Biochemist: Which surface of Xenopus laevis macrophage migration inhibitory factor does this antibody Fv cover?

Target: PVFTIRTNVCRDSVPDTLLSDLTKQLAKATGKPAEYIAIHIVPDQIMSFGDSTDPCAVCSLCSIGKIGGPQNKSYTKLLCDILTKQLNIPANRVYINYYDLNAANVGWNGSTFA

Starting Fv: VH: EVTLKESGPALVKPTQTLTLTCTFSGFSLSTPNVEGGWIRQPPGKALEWLANIKNNDNKSYNPSLKNRLTISKDTSKNQVVLTMTNMDPVDTATYYCARIKNFAFDVWGQGTMVTVSS VL: DIQMTQSPSSLSASVGDRVTITCLASEDVLDYLAWYQQKPGKAPKLLIYAADNLQSGVPSRFSGSGSGTDYTLTISSLQPEDFATYYCQQVLSTSETFGGGTKVEIK

Predicted complex (target, then binder):
Amino acid sequence: PVFTIRTNVCRDSVPDTLLSDLTKQLAKATGKPAEYIAIHIVPDQIMSFGDSTDPCAVCSLCSIGKIGGPQNKSYTKLLCDILTKQLNIPANRVYINYYDLNAANVGWNGSTFA
Amino acid sequence: EVTLKESGPALVKPTQTLTLTCTFSGFSLSTPNVEGGWIRQPPGKALEWLANIKNNDNKSYNPSLKNRLTISKDTSKNQVVLTMTNMDPVDTATYYCARIKNFAFDVWGQGTMVTVSS
Amino acid sequence: DIQMTQSPSSLSASVGDRVTITCLASEDVLDYLAWYQQKPGKAPKLLIYAADNLQSGVPSRFSGSGSGTDYTLTISSLQPEDFATYYCQQVLSTSETFGGGTKVEIK
Repeated sequence: PVFTIRTNVCRDSVPDTLLSDLTKQLAKATGKPAEYIAIHIVPDQIMSFGDSTDPCAVCSLCSIGKIGGPQNKSYTKLLCDILTKQLNIPANRVYINYYDLNAANVGWNGSTFA
Repeated sequence: EVTLKESGPALVKPTQTLTLTCTFSGFSLSTPNVEGGWIRQPPGKALEWLANIKNNDNKSYNPSLKNRLTISKDTSKNQVVLTMTNMDPVDTATYYCARIKNFAFDVWGQGTMVTVSS
Repeated sequence: DIQMTQSPSSLSASVGDRVTITCLASEDVLDYLAWYQQKPGKAPKLLIYAADNLQSGVPSRFSGSGSGTDYTLTISSLQPEDFATYYCQQVLSTSETFGGGTKVEIK
């Protein structure tokens, strides 16, 4: 799985623990091994949410399976809790887009997962 | 070596406002990803969290006490200040300040006992 | 507001015993949980942060485990200096809370 955060929070405000905490909680929540989880944090972005430049984030979670209505509600809760705790971004200023990928469309280690 | 020292009055009358100051030594409050906080402990009772303040001046308060608490910092003096209004005898406790690192209170002051009585 | 229920409230054990203290949270705290030791007349001392990370300088007989709502502090072989009260704390929410404490007495 790949989780990406795009945010206007500055780089110096991103805690050292954020990468490892996201990896740990996503591995637990998805059941996917931590060594297959990639986290990408993009700070310092020009962004608005609801015509405000207060802290916000636009995120995506891409995974081969483990994407669905009830699962996505659970992911949204845990990810918003982490973003609020570690980045001080209110949950109502976060969008997370979920993508269920076909194994044939994900490359890794010189091949696909098909 | 990082140390924290609480200072303030040992005795406060009911309804008065308590102001406690925490002075950090061996560490700067302007250091990224570090916070300060206050905890109290009534005699013989459990620890009770009061308030936290972050480098970016973001604050959080114990909701049962939030109307009575104000936390602030003065990075030039390396100090964190707690103000608690309308003191009552049930607020008699040892008050601790502490540094927050890795989302835990990793360094504590020795504490200051505050007694609230007529 | 997340409530922390710590058990037992007190226990008595012999040197060398394995001691287990538990904390139950009213909702998932996502491993944002710390353990502290407090000796009489002293400030608390951090033992474990982020549920299972041992703080620098803390003896390896202390360990943390658990996830979700259920967390455990284990002392693998109790020593005389481990007489103290132990507290858990959740640090996920903006209303951080401590457990009620567990007093450990050495027989």

Structural biologist: Two helices and their neighbouring loops. With each chain numbered sequentially, VL faces target Asp21 to Lys28 and Leu78 to Gln86, while VH reaches target Pro15, Lys85, Gln86 and Asn88. All structures and outcomes here are computed, not measured.

Biochemist: With the starting Fv as the baseline, is VH Asn33→Leu + VL Val91→Trp an improvement?

Structural biologist: No, it's a large predicted step backward. In the baseline, VH Asn33 rests against target Pro15, and the VL Val91 backbone hydrogen-bonds to target Lys85. The mutant has no reliable pose, so contacts can't explain the loss.

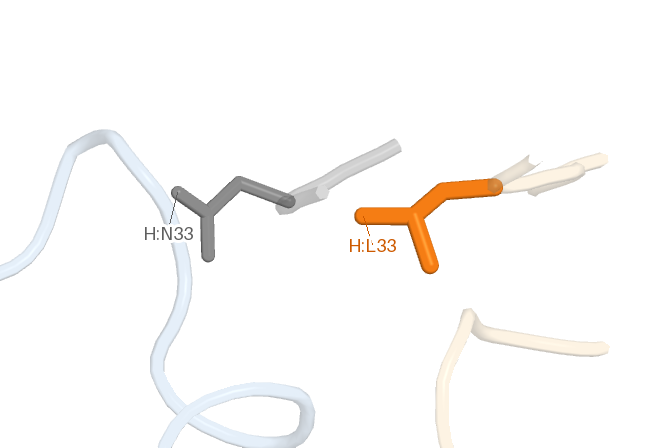
VH Asn33→Leu, with the old binder overlaid on the new pose: old side chain gray, new orange, and target residues, blue elsewhere, too distant to draw. Throughout, dashed lines are the polar contacts of just the one model drawn; the text goes by what most predictions agree on, which may be fewer bonds.

Biochemist: Does VH Lys54→Tyr + VH Asn58→Gln do anything to binding?

Structural biologist: Yes, it weakens predicted binding. VH Lys54 hydrogen-bonds to target Asn88, whereas tyrosine only grazes target Lys85. VH Gln58 makes its own bond to target Asn88, apparently without compensating.

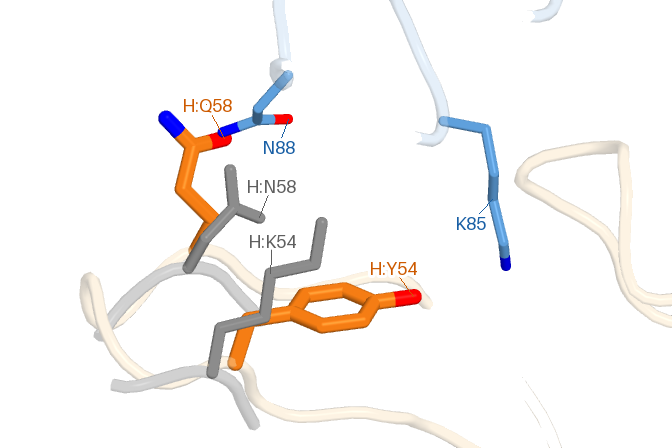
VH Lys54→Tyr + VH Asn58→Gln, with target Lys85 and Asn88.

Biochemist: Does VH Gly36→Ala + VH Phe105→Ala + VL Asp31→Glu reduce affinity?

Structural biologist: No, it raises predicted affinity and becomes the baseline. The longer VL Glu31 keeps the bonds to target Gln25 and Lys28, but trades a salt bridge with target Lys24 for packing. Neither VH position contacts the target steadily, though VH Asn33 and Asn56 gain hydrogen bonds to target Asp16 and Ser13, respectively.

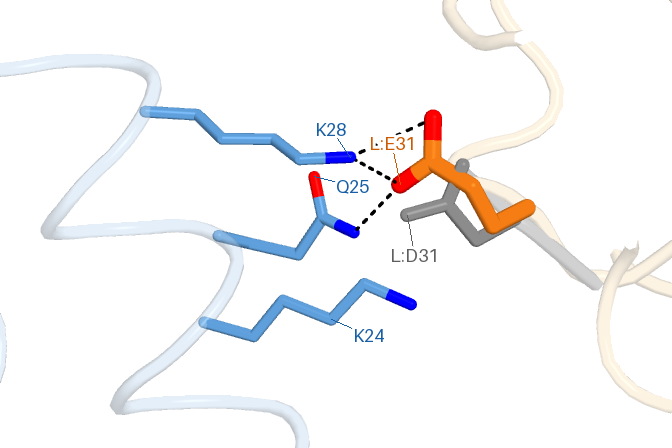
VL Asp31→Glu, with target Lys24, Gln25 and Lys28.

Biochemist: So if I introduce VH Asn56→Leu + VL Glu96→Tyr, does binding go down?

Structural biologist: Yes, it's predicted to drop. VH Leu56 loses the hydrogen bond to target Ser13, and VL Tyr96 replaces a salt bridge to target Lys85 with a hydrogen bond. Either loss could matter.

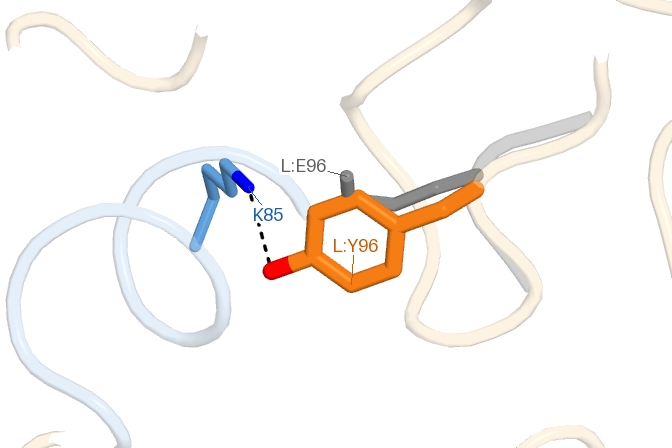
VL Glu96→Tyr, with target Lys85.

Biochemist: Does VL Val91→Tyr + VL Leu92→Glu + VL Glu96→Ile lose or gain affinity?

Structural biologist: It loses heavily in the prediction, with no dependable pose. VL Leu92 normally lies against target Asp81, which might repel glutamate, and isoleucine cannot reproduce VL Glu96's salt bridge to target Lys85.

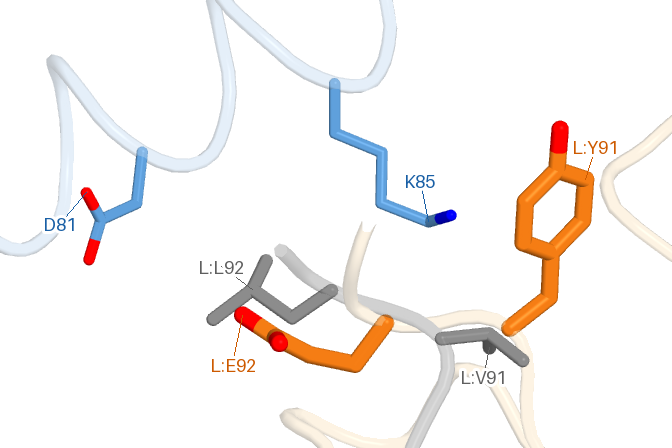
VL Val91→Tyr + VL Leu92→Glu, with target Asp81 and Lys85.

Biochemist: Does VH Ser60→Asp + VL Val29→Ile make a weaker binder?

Structural biologist: No, predicted binding is about unchanged, so the baseline stays. Neither original residue has a steady target contact, and of the replacements only VH Asp60 brushes target Asn88.

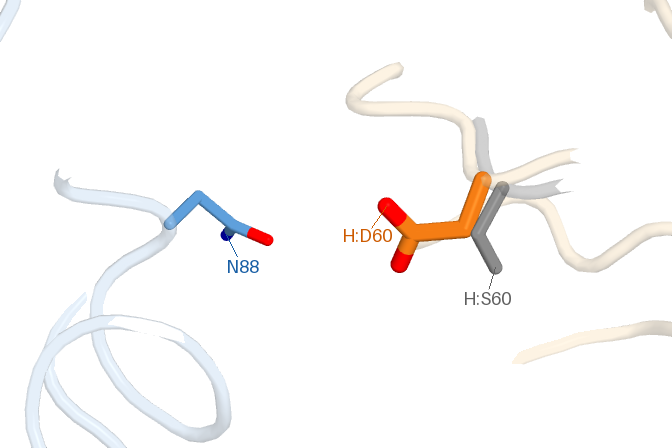
VH Ser60→Asp, with target Asn88.

Biochemist: Is VH Lys54→Ser + VH Asn58→Phe + VL Leu30→Asn an improvement?

Structural biologist: No, it's predicted to be far worse, and its placement is uncertain. Both original VH residues hydrogen-bond to target Asn88, while VL Leu30 nestles against target Gln25, Leu78 and Ile82. Asparagine probably suits that largely hydrophobic patch poorly, but the three effects can't be separated.

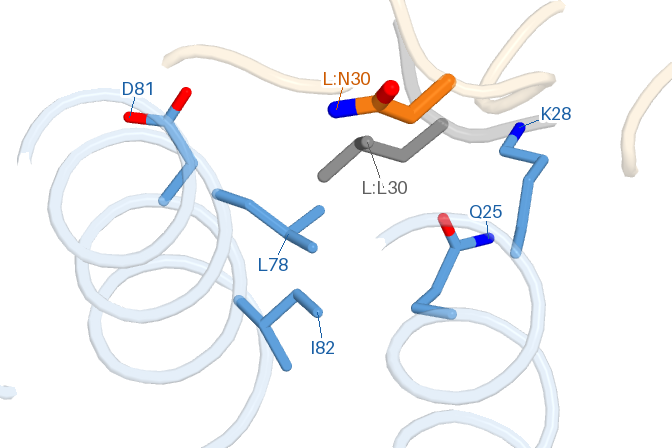
VL Leu30→Asn, with target Gln25, Leu78 and Ile82.

Biochemist: Does reverting with VH Ala36→Gly + VL Glu31→Asp do anything?

Structural biologist: Not really, it's neutral in the model, and the baseline stands. VL Asp31 regains the salt bridge to target Lys24, while VH Asn33 loses its bonds to target Asp16. Only VH Phe105→Ala remains from the earlier trio, so it probably supplies that gain, perhaps by altering how its loop sits.

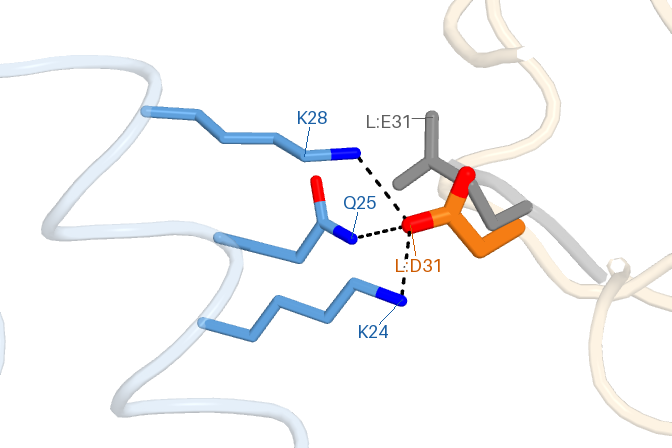
VL Glu31→Asp, with target Lys24, Gln25 and Lys28.

Biochemist: Does VL Leu30→Gln + VL Val91→His reduce affinity?

Structural biologist: Yes, predicted affinity falls sharply, and no trustworthy pose emerges. Glutamine may be too polar for target Leu78 and Ile82, or histidine may disturb the backbone bond to target Lys85.

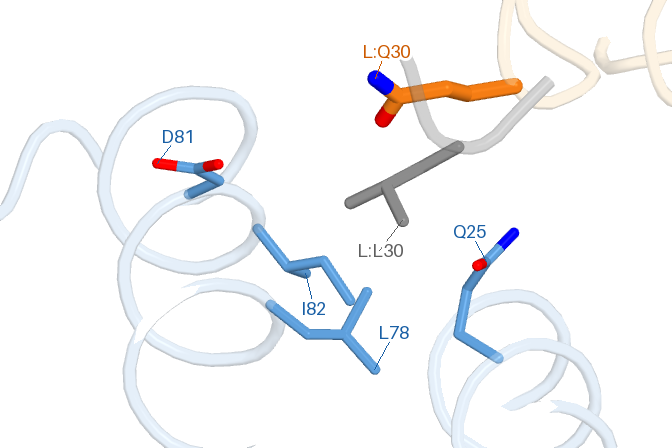
VL Leu30→Gln, with target Gln25, Leu78 and Ile82.

Biochemist: If I introduce VH Ser60→Asn + VL Val29→Ile, does binding go down?

Structural biologist: No, predicted binding goes up, making this the baseline. VH Asn60 just reaches target Asn88, VL Ile29 makes no steady contact, and VH Asn33 gains packing against target Asp16. The earlier design with VH Asp60 also carries VL Ile29, so the neutral amide seems preferable to the acid, though contacts hardly explain why.

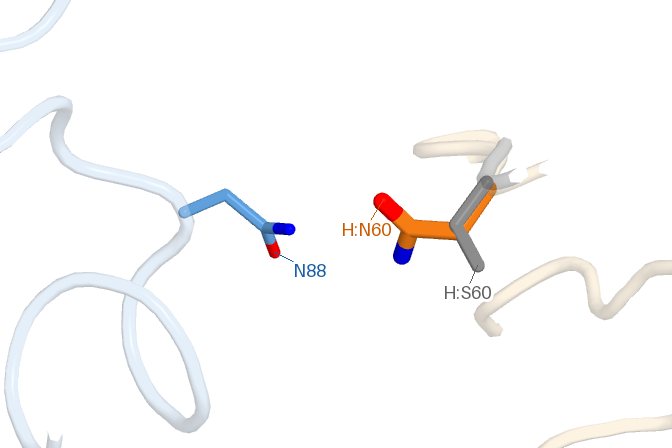
VH Ser60→Asn, with target Asn88.

Biochemist: Does VH Asn56→Arg + VL Tyr32→His + VL Leu92→Trp lose or gain affinity?

Structural biologist: It loses a great deal of predicted affinity. VH Arg56 gives up target Ser13, and the shorter VL His32 keeps the hydrogen bond to target Gln86 but not Asp21. VL Trp92 spreads over target Asp81, Ile82 and Lys85, yet that extra packing doesn't rescue the design.

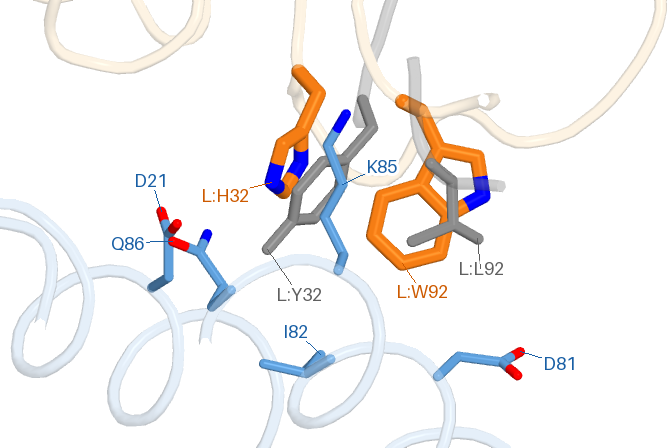
VL Tyr32→His + VL Leu92→Trp, with target Asp21, Asp81, Ile82, Lys85 and Gln86.

Biochemist: Does VH Asn60→Asp + VH Ala105→Leu + VL Glu31→Asp make a weaker binder?

Structural biologist: Yes, much weaker by prediction. VL Asp31 pairs with target Lys24 and Lys28, but VH Asp60 loses the faint contact with target Asn88, and VH Asn33 releases target Asp16. Renewed bulk at VH 105 may hurt indirectly, since leucine makes no steady target contact.

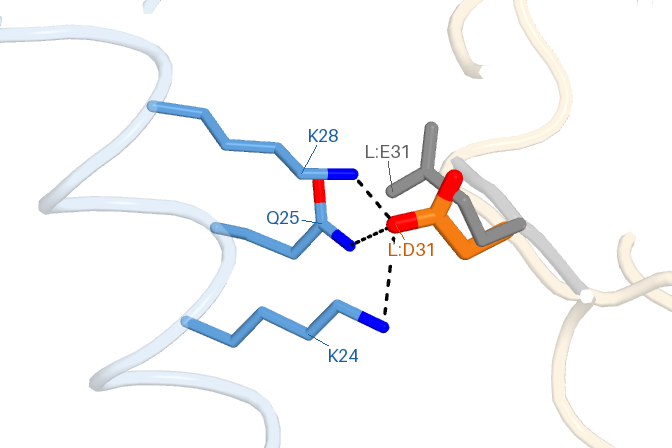
VL Glu31→Asp, with target Lys24, Gln25 and Lys28.

Biochemist: Is VH Asn33→Tyr + VL Glu31→Lys an improvement?

Structural biologist: No, it's a major predicted setback, without a credible pose. Lysine replaces the acid paired with target Lys28, plausibly causing repulsion. Tyrosine might also crowd target Pro15 and Asp16, where VH Asn33 sits.

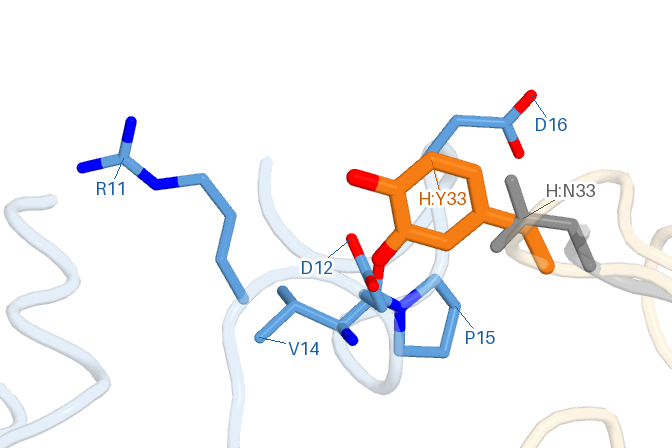
VH Asn33→Tyr, with target Val14, Pro15 and Asp16.

Biochemist: Does VH Phe103→Trp + VL Ser93→Asp affect binding at all?

Structural biologist: Yes, it weakens modelled binding. VH Trp103 keeps target Lys85 and Gln86 and adds target Pro15 and Thr17, but VH Asn33 loses Pro15 packing and Asp16 bonds on the target, perhaps displaced by the larger ring. VL Asp93 loses serine's glancing contact with target Lys85.

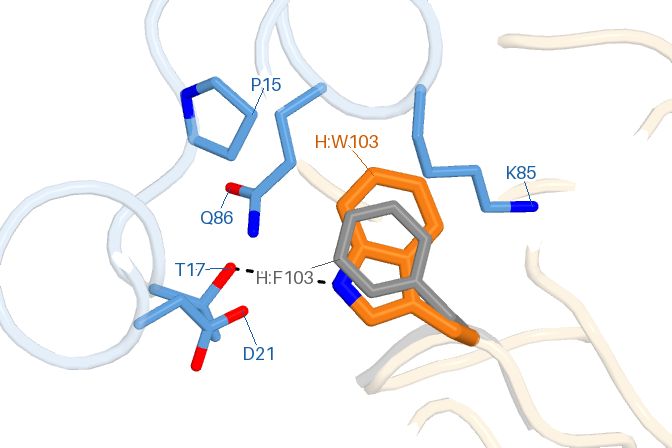
VH Phe103→Trp, with target Pro15, Thr17, Lys85 and Gln86.

Biochemist: Does VH Asn33→Val + VH Asn56→His + VH Asn58→Gln reduce affinity?

Structural biologist: Yes, slightly, in the prediction. Hydrogen bonds to target Asp16, Ser13 and Asn88 disappear. Packing against target Pro15 and Asn88 survives, which may limit the cost.

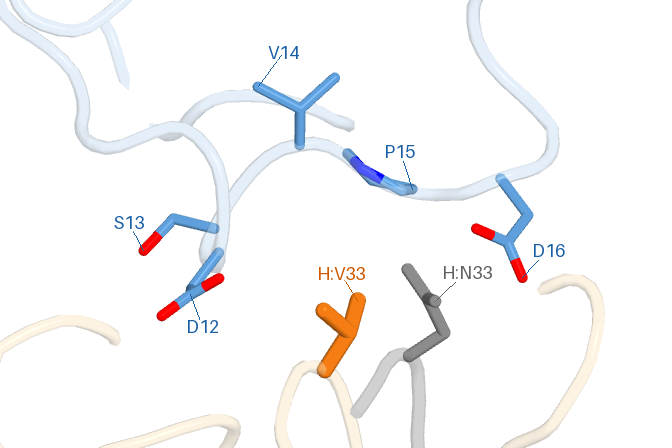
VH Asn33→Val, with target Ser13, Pro15 and Asp16.

Biochemist: If I introduce VH Ala105→Leu + VL Glu31→Asp + VL Asn53→Lys, does binding go down?

Structural biologist: Yes, it's expected to drop. VL Asp31 bridges target Lys24 and Lys28, and the other two positions have no steady contact before or after. Leucine at VH 105 is again a suspect, although it isn't isolated.

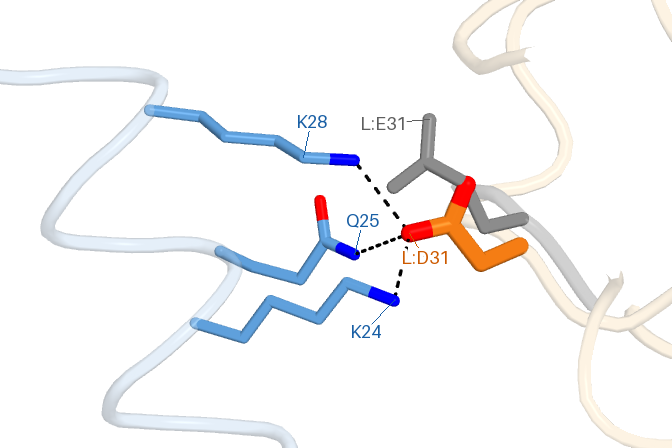
VL Glu31→Asp, with target Lys24, Gln25 and Lys28.

Biochemist: Does VH Asn56→Pro + VH Asn58→Gln + VH Phe103→Leu lose or gain affinity?

Structural biologist: It gains a little predicted affinity and becomes the baseline. VH Pro56 and Gln58 give up hydrogen bonds to target Ser13 and Asn88, and VH Leu103 touches target Lys85 but no longer Gln86. Meanwhile VH Asn33 bonds to the target Val14 backbone, and VL Tyr32 settles against target Asp21, suggesting a subtly better fit.

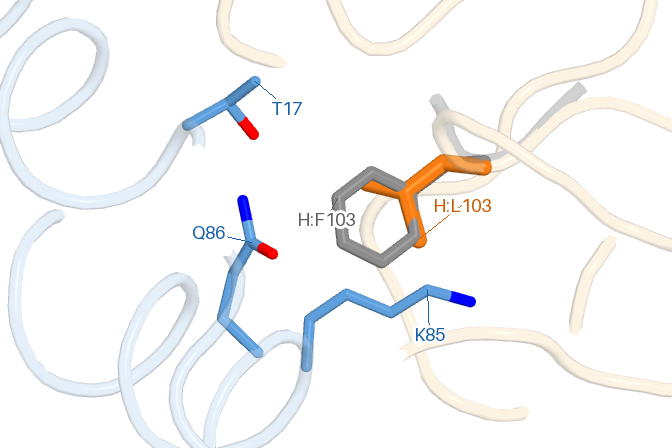
VH Phe103→Leu, with target Thr17, Lys85 and Gln86.

Biochemist: Does VH Gln58→Asn + VL Glu96→Asp make a weaker binder?

Structural biologist: No, computed binding holds about steady, and the baseline stays. Both side chains shorten but keep their chemistry: VH Asn58 lies against target Asn88, and VL Asp96 still pairs with target Lys85.

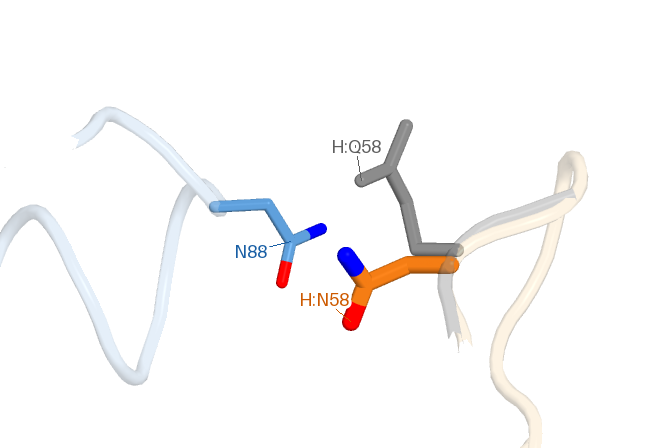
VH Gln58→Asn, with target Asn88.

Biochemist: Is VH Asn33→Gly + VH Gln58→Asn + VL Glu96→Asp an improvement?

Structural biologist: No, it's predicted to be on par and isn't kept. It differs from the previous design only by VH Gly33, which loses contact with target Val14 and Pro15. Those contacts therefore look dispensable here.

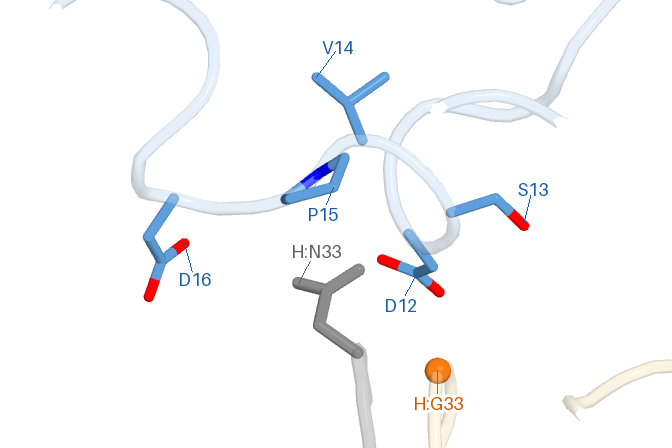
VH Asn33→Gly, with target Val14, Pro15 and Asp16.

Biochemist: Which design is best overall?

Structural biologist: The current baseline, VH Gly36→Ala + VH Asn56→Pro + VH Asn58→Gln + VH Ser60→Asn + VH Phe103→Leu + VH Phe105→Ala + VL Val29→Ile + VL Asp31→Glu. It's predicted to be far better than the start, with moderate confidence in its interface.

Its sequence: VH: EVTLKESGPALVKPTQTLTLTCTFSGFSLSTPNVEAGWIRQPPGKALEWLANIKNPDQKNYNPSLKNRLTISKDTSKNQVVLTMTNMDPVDTATYYCARIKNLAADVWGQGTMVTVSS VL: DIQMTQSPSSLSASVGDRVTITCLASEDILEYLAWYQQKPGKAPKLLIYAADNLQSGVPSRFSGSGSGTDYTLTISSLQPEDFATYYCQQVLSTSETFGGGTKVEIK

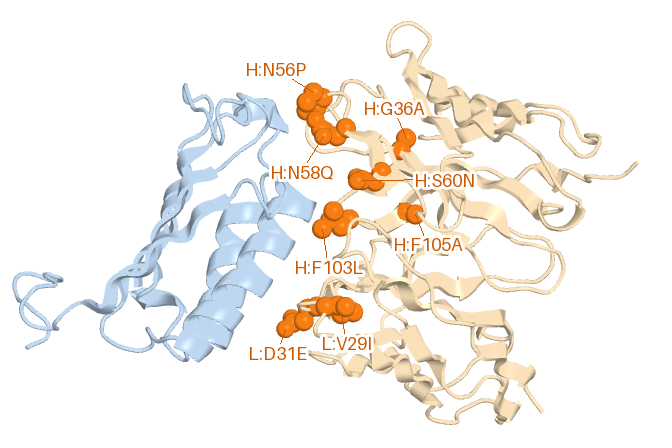
The final complex, with the target pale blue, the binder pale orange and side chains that differ from the start as orange spheres.

Biochemist: What does this target want from a binder?

Structural biologist: The predictions favor acids facing its lysines: glutamate or aspartate at VL 31 for target Lys24 and Lys28, and at VL 96 for target Lys85. They favor hydrophobic VL Leu30 against target Leu78 and Ile82, VL Tyr32 bonding to target Asp21 and Gln86, and VL Val91 and Leu92 beside target Lys85 and Asp81. On VH, they favor keeping Lys54, amides at 58 and 60 near target Asn88, leucine or phenylalanine at 103, and a small alanine at 105.

Most of this is inferred from combined mutations. With that caution, the predictions argue against polar residues at VL 30, positive charge at VL 31, bulky rings at VL 91, removing the acid at VL 96 and restoring bulk at VH 105.